# Changing a minibinder against a Syntrophomonadaceae thioesterase domain

The target is a thioesterase domain-containing protein from Syntrophomonadaceae.

Target sequence: MDVKLYYEKSFGELPNCFQTMNAEFLKYVPDESISVVLPVLEEHLNPGGAMQGGFITAAFDNVFGPLAQLTLQSFGVATIMLSTNYHRPIFSGDNIKITAEVKMKGRTMIHMIAEAYNNEGKLIATANTTYVKTN

Starting binder: SIEEEAEEVAKKAFELAEKRIEEAKAAGDKKKLRRLKYLAVLLGLEYEGAEKIPDKADLKRRFENFLEAFSQ

Folding the sequences together gives this model.
């Protein structure tokens, strides 16, 4: 079954992955990783024209969520901590490519890392996180 | 076969997702519709990755988890 075709037939005009960020799914490898691309939106810029760090962190969390839920096989999860380092500014007209990876999985928790790159392949941010299953 | 059983469960999960999304649309329940659409994205990802899951009994259980989630 062609998942994309079945999905479009079944749900019509569906939001792309992570509709609020206008994100697009690039790749998913069960128990290992997920990759997403999203644009830098004008409404997310600070006064200097760079994407505000808080929105970059939110983008990481939105990528970590699906990976945690699928890997833990639990749709109830909660972020315990999320730490982001910002290495390079990113501006309107660019895209953010995020790859998140599973680093350690227990029965009730998962530790993941992620890196974000601009269109030129330069590292703009890194993150690490711990998620737990909720009851 | 267990692989055929997993495929049948996945089909049921997609069908239930479609039914529940249509029900939420008809009810005007925007919060439930958002939740159901997100679950459908996760189901699609799981199905796309299915060939990379060698334990087909585990794959079947993963799709059964989606059936349960869409029943709520």
């Amino acid at each position: 079954m062609d998942v994309k075709l079945y999905y479009e037939k079944s749900f019509g005009e569906l939001p792309n992955c992570f509709q609020t960020m206008n994100a697009e799914f690039l790749k998913y490898v069960p128990d290992e990783s997920i990759s997403v691309v999203l644009p830098v939106l004008e409404e997310h810029l600070n006064p200097g024209g760079a994407m505000q760090g808080g929105f970059i962190t939110a983008a990481f969390d939105n990528v970590f969520g699906p990976l945690a839920q699928l890997t833990l096989q639990s749709f109830g999860v909660a972020t315990i901590m999320l730490s982001t380092n910002y290495h390079r500014p990113i501006f309107s007209g660019d895209n953010i490519k995020i790859t998140a990876e599973v680093k350690m999985k227990g029965r009730t928790m998962i530790h993941m890392i992620a890196e974000a790159y601009n269109n030129e392949g330069k590292l703009i941010a890194t993150a690490n996180t711990t998620y737990v299953k909720t009851n | 076969s267990i692989e055929e059983e997993a495929e049948e469960v996945a089909k049921k999960a997609f069908e239930l997702a479609e039914k529940r999304i249509e029900e939420a649309k008809a009810a005007g329940d925007k919060k439930k519709l958002r939740r159901l659409k997100y679950l459908a994205v996760l189901l699609g990802l799981e199905y796309e990755g299915a060939e990379k899951i060698p334990d087909k009994a585990d794959l079947k259980r993963r799709f059964e988890n989606f059936l349960e989630a869409f029943s709520q």

All structures and binding effects here are predictions rather than measurements, and they may be mistaken.

## 1. Val41→Tyr

Binder Val41, in helix 2, hydrogen-bonds to target Tyr7 through its backbone. With Val41→Tyr, predicted affinity falls sharply from that of the starting design, our reference. No reliable bound arrangement emerges, perhaps because the ring needs more room than valine leaves.

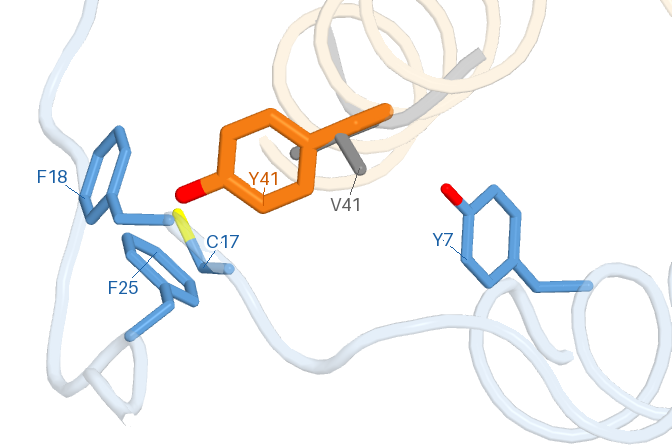
Val41→Tyr overlaid on the reference pose, with the old side chain gray, the new one orange, and target Tyr7, Cys17, Phe18 and Phe25 blue. Dashes in these pictures mark polar contacts in a single prediction; the text counts only contacts that most of the models share.

## 2. Arg62→Asn

In binder helix 3, Arg62 forms a salt bridge with target Asp31 and rests against target Gln73. Arg62→Asn greatly weakens predicted binding, leaving the binder's placement uncertain. Short, neutral asparagine presumably cannot replace arginine's reach or charge.

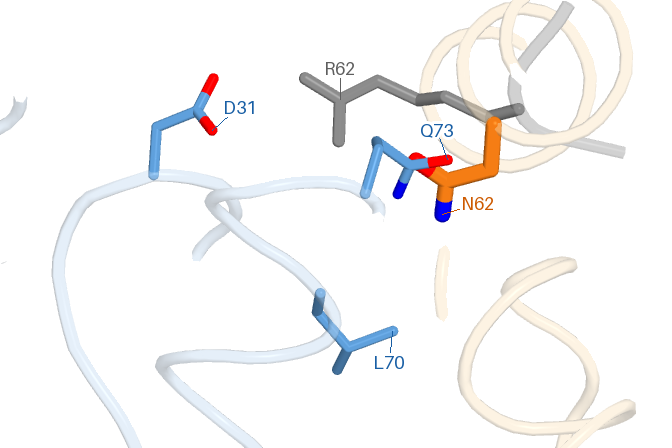
Arg62→Asn overlaid on the reference pose, with target Asp31, Leu70 and Gln73.

## 3. Leu42→Ile + Arg62→His

Binder Leu42, in helix 2, nestles among target Pro66, Gln69, Leu70 and Phe75, while binder Arg62 pairs with target Asp31. Introduced into the reference, these changes loosen modelled binding severely, and no dependable pose remains. Isoleucine branches closer to the backbone and histidine is mostly uncharged, so either could be responsible.

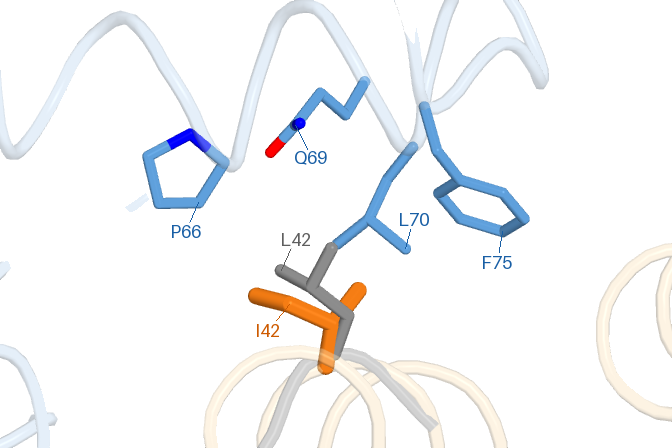
Leu42→Ile overlaid on the reference pose, with target Pro66, Gln69, Leu70 and Phe75.

## 4. Arg62→Gln

This mutant changes only binder Arg62, the partner of target Asp31 and Gln73. Against the reference, it likely loses on binding. Glutamine still touches target Gln73, but the salt bridge is gone, and that target residue trades hydrogen bonds with binder Glu46 and Asn65 for one with Asp58. All three replacements give up a dependable positive charge, which suggests that the charge matters.

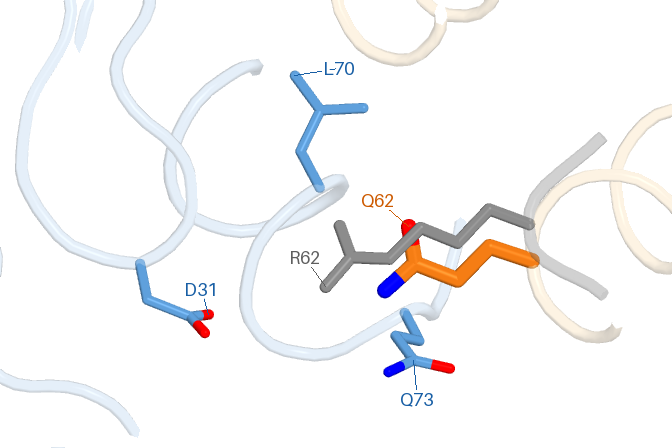
Arg62→Gln with target Asp31, Leu70 and Gln73.

## 5. Tyr38→Gln + Phe66→Tyr

Binder Tyr38, in helix 2, lies against target Pro66 and hydrogen-bonds to target Gln69. Binder Phe66, in helix 3, covers target Leu70 and Phe75. Changing both probably impairs binding. Gln38 exchanges its partners for target Pro15, and Tyr66 keeps only target Phe75. Binder Lys52 also approaches the like-charged target Lys27, so the cost may have several sources.

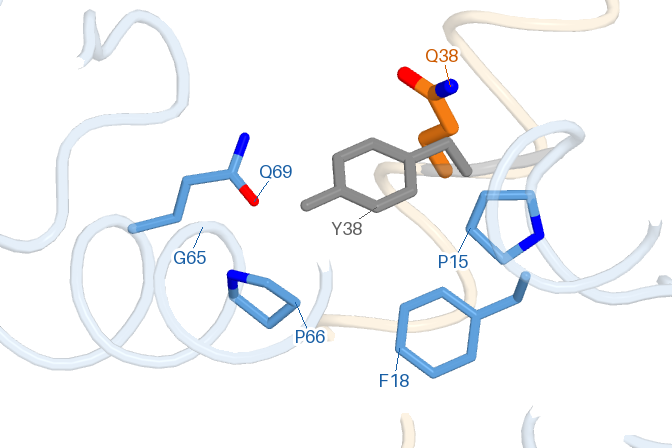
Tyr38→Gln with target Pro15, Pro66 and Gln69.

## 6. Asn65→Leu

Binder Asn65, in helix 3, hydrogen-bonds to target Gln73. With Asn65→Leu, the computed affinity rises, and this mutant becomes the reference. Leucine lies against both Gln73 and Phe75 of the target loop, and covering that aromatic ring plausibly outweighs the lost bond. Nearby, binder Asp58 now hydrogen-bonds to target Gln73, and binder Glu46 switches from that residue to target Tyr28.

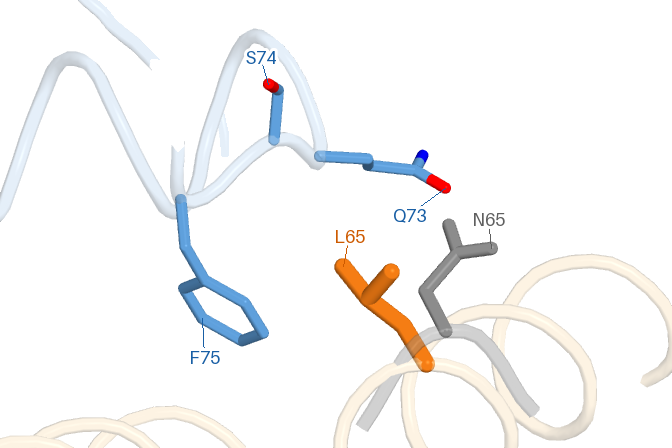
Asn65→Leu with target Gln73, Ser74 and Phe75.

## 7. Tyr38→Ser + Leu45→Met

Binder Tyr38 hydrogen-bonds to target Gln69, and binder Leu45, further along helix 2, sits among target Phe25, Tyr28 and Leu70. Together the changes weaken predicted binding substantially, and the binder shifts. Ser38 has no lasting contact, while Met45 trades target Tyr28 for Ile34. Serine seems too short to reach, though methionine's different shape may contribute as well.

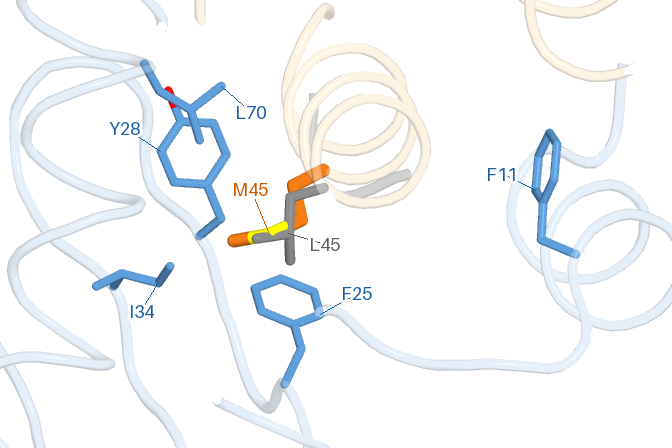
Leu45→Met with target Phe25, Tyr28, Ile34 and Leu70.

## 8. Leu45→Gly + Asp58→Met

Binder Leu45 occupies the hydrophobic patch of target Phe25, Tyr28 and Leu70, and binder Asp58, in helix 3, hydrogen-bonds to target Gln73. Built into the reference, the pair drastically loosens modelled binding, with no credible pose. Glycine would empty the patch and could destabilize the helix, but the loss of aspartate's bond cannot be weighed separately.

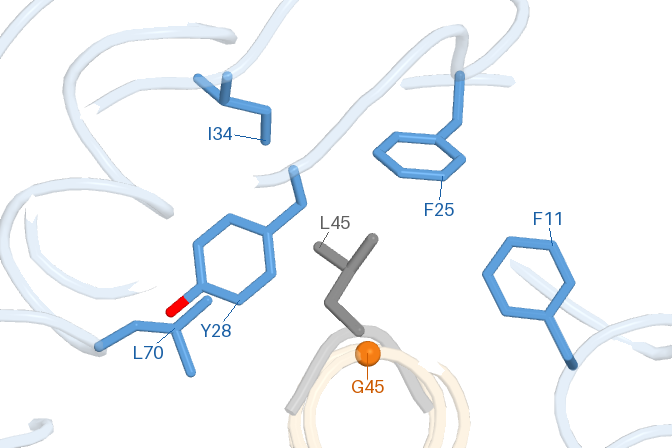
Leu45→Gly overlaid on the reference pose, with target Phe25, Tyr28, Ile34 and Leu70.

## 9. Val41→Tyr

In the reference carrying Leu65, binder Val41 touches target Leu14 and Pro15. Against it, Val41→Tyr likely loses on binding by a wide margin. The binder again cannot be placed reliably, and the same result in two backgrounds suggests a site too tight for tyrosine.

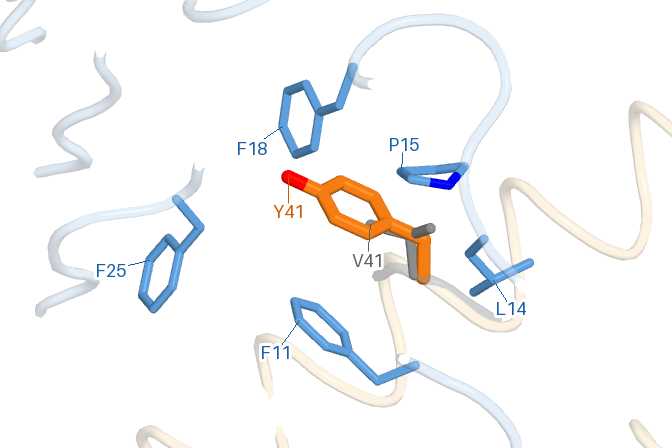
Val41→Tyr overlaid on the reference pose, with target Leu14, Pro15, Phe18 and Phe25.

## 10. Ala69→Leu

Binder Ala69, near the end of helix 3, touches target Phe75. Ala69→Leu probably impairs binding. Leucine meets the same ring without finding a new partner, and distant binder Phe14 loses target Val3. The extra bulk may nudge the binder, though the contacts do not settle this.

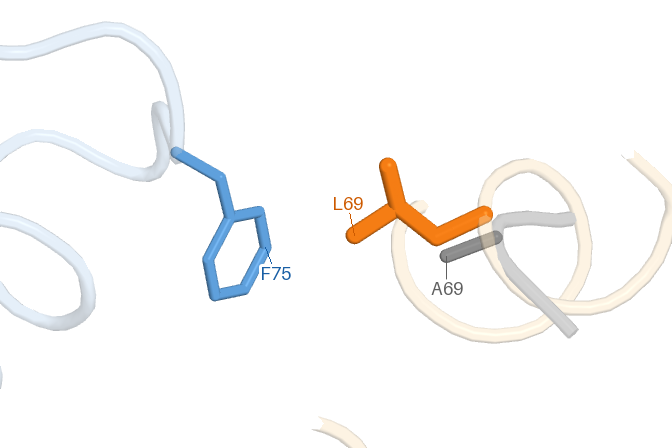
Ala69→Leu with target Phe75.

## 11. Phe66→Tyr

Binder Phe66, which spans target Leu70 and Phe75, now changes alone. With Phe66→Tyr, predicted affinity falls. Tyrosine again lets go of target Leu70, and the hydrogen bonds from binder Glu46 and Asp58 disappear. The added hydroxyl apparently fits poorly on this nonpolar surface, so it may account for part of the loss in mutant 5.

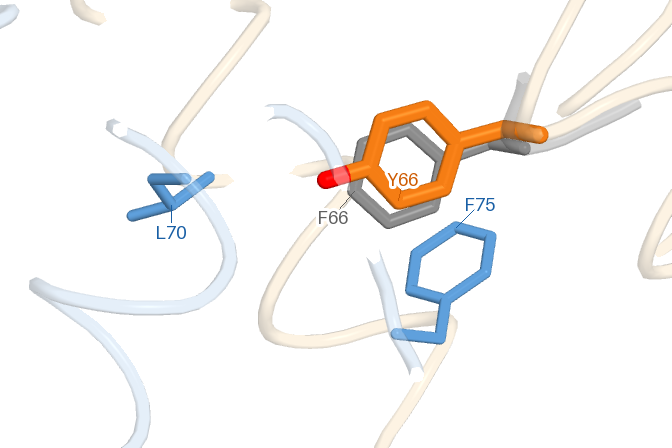
Phe66→Tyr with target Leu70 and Phe75.

## 12. Leu42→Asn

Binder Leu42 presses against target Pro66, Gln69 and Phe75. Leu42→Asn markedly weakens computed binding. Asparagine hydrogen-bonds to target Gln69 but gives up the packing, and binder Glu46 and Asp58 lose their hydrogen bonds. A polar bond seems poor compensation for leucine's close hydrophobic fit.

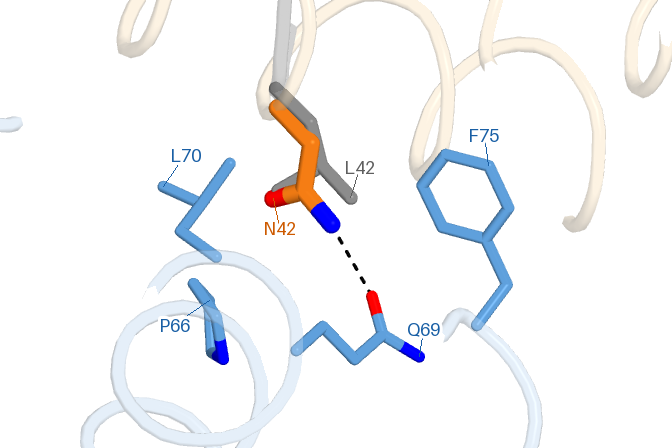
Leu42→Asn with target Pro66, Gln69, Leu70 and Phe75.

## 13. Ala40→Asp + Tyr47→Asn

In binder helix 2, Ala40 has no persistent partner in the reference, while Tyr47 leans on target Val3. Placed in the reference, these changes loosen predicted binding considerably, and the pose becomes uncertain. Asparagine removes an aromatic surface, and aspartate adds charge where the starting design met target Phe11. Either could be costly.

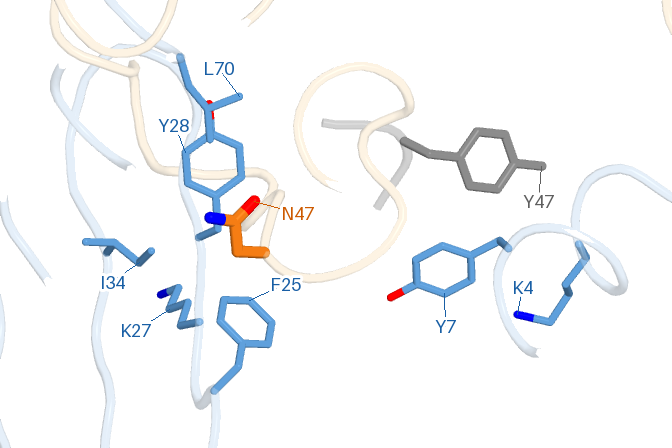
Tyr47→Asn overlaid on the reference pose, with target Tyr7, Phe25 and Tyr28 among the residues drawn.

## 14. Arg34→Ala

Binder Arg34, early in helix 2, only grazes target Asn16. Against the reference, Arg34→Ala likely ties on binding, and it is not carried forward. Alanine makes no sustained contact, while binder Tyr38 picks up target Phe18. This arginine appears to contribute little here.

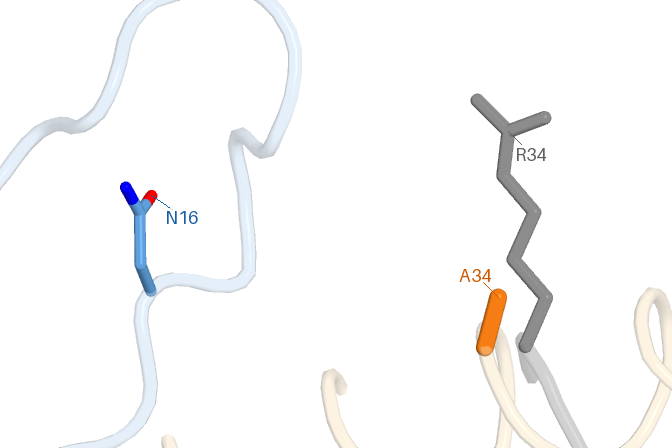
Arg34→Ala with target Asn16.

## 15. Leu45→Met + Ile53→Tyr

Binder Leu45 contacts target Phe25, Tyr28 and Leu70, and Ile53, in the binder loop after helix 2, touches target Pro30. The two changes probably impair binding badly. Met45 exchanges target Leu70 for Ile34, while Tyr53 keeps target Pro30 and hydrogen-bonds to target Asp31. In both of its mutants methionine drops one of leucine's partners, hinting at a poorer fit, but it is never tested alone.

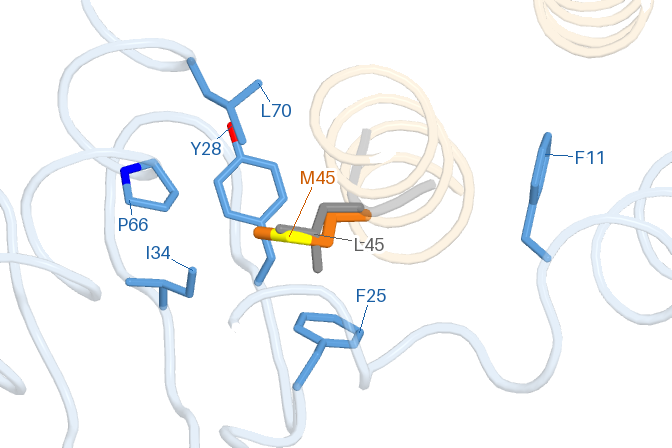
Leu45→Met with target Phe25, Tyr28, Ile34 and Leu70.

## 16. Gly44→Ala + Glu46→Leu

In binder helix 2, Gly44 just brushes target Tyr7, while Glu46 hydrogen-bonds to target Tyr28 and rests on target Leu70. With both changes, predicted affinity rises, and the pair is kept. Ala44 settles against target Tyr7, whereas Leu46 only skims glutamate's former partners. Binder Val41 gains target Cys17, and binder Asp58 loses its hydrogen bond. Alanine may fill a gap and steady the helix, and leucine may spare the cost of burying a charge, but neither effect is isolated.

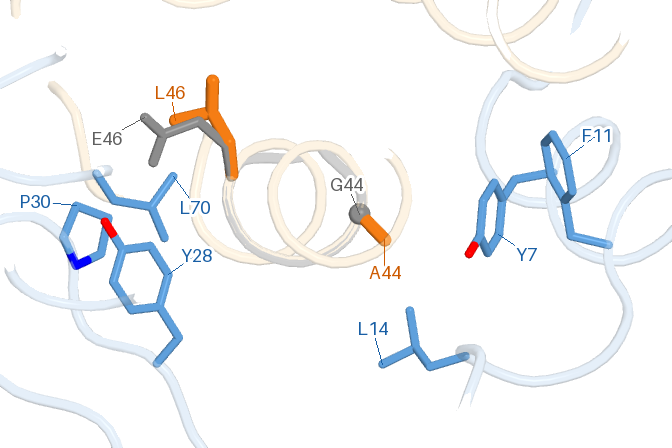
Gly44→Ala + Glu46→Leu with target Tyr7, Tyr28 and Leu70.

## What the target asks of a binder

The best design carries Gly44→Ala + Glu46→Leu + Asn65→Leu and is predicted to bind far better than the starting one.

Final binder: SIEEEAEEVAKKAFELAEKRIEEAKAAGDKKKLRRLKYLAVLLALLYEGAEKIPDKADLKRRFELFLEAFSQ

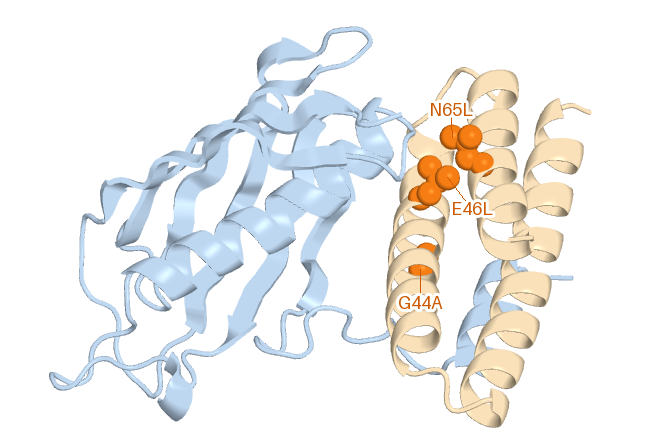
The final complex, with the target pale blue, the binder pale orange and the changed side chains as orange spheres.

The predictions favor a closely fitted hydrophobic face. In binder helix 2, that means a compact Val41 and Leu42 against target Pro66, Gln69, Leu70 and Phe75. Evidence from paired changes also supports binder Leu45 beside target Phe25 and Tyr28, Tyr38 at target Gln69, and Ala44 together with Leu46. In helix 3, binder Leu65, Phe66 and a small Ala69 surround target Phe75, while Arg62 supplies a long, positive partner for target Asp31. Binder Phe14 in helix 1 meets the target's N-terminal helix, though its importance is untested.

The models argue against extra bulk at binder positions 41 and 69, added polarity at 42 and 66, and loss of the charge at 62. A new hydrogen bond does not appear to repay lost packing on this surface.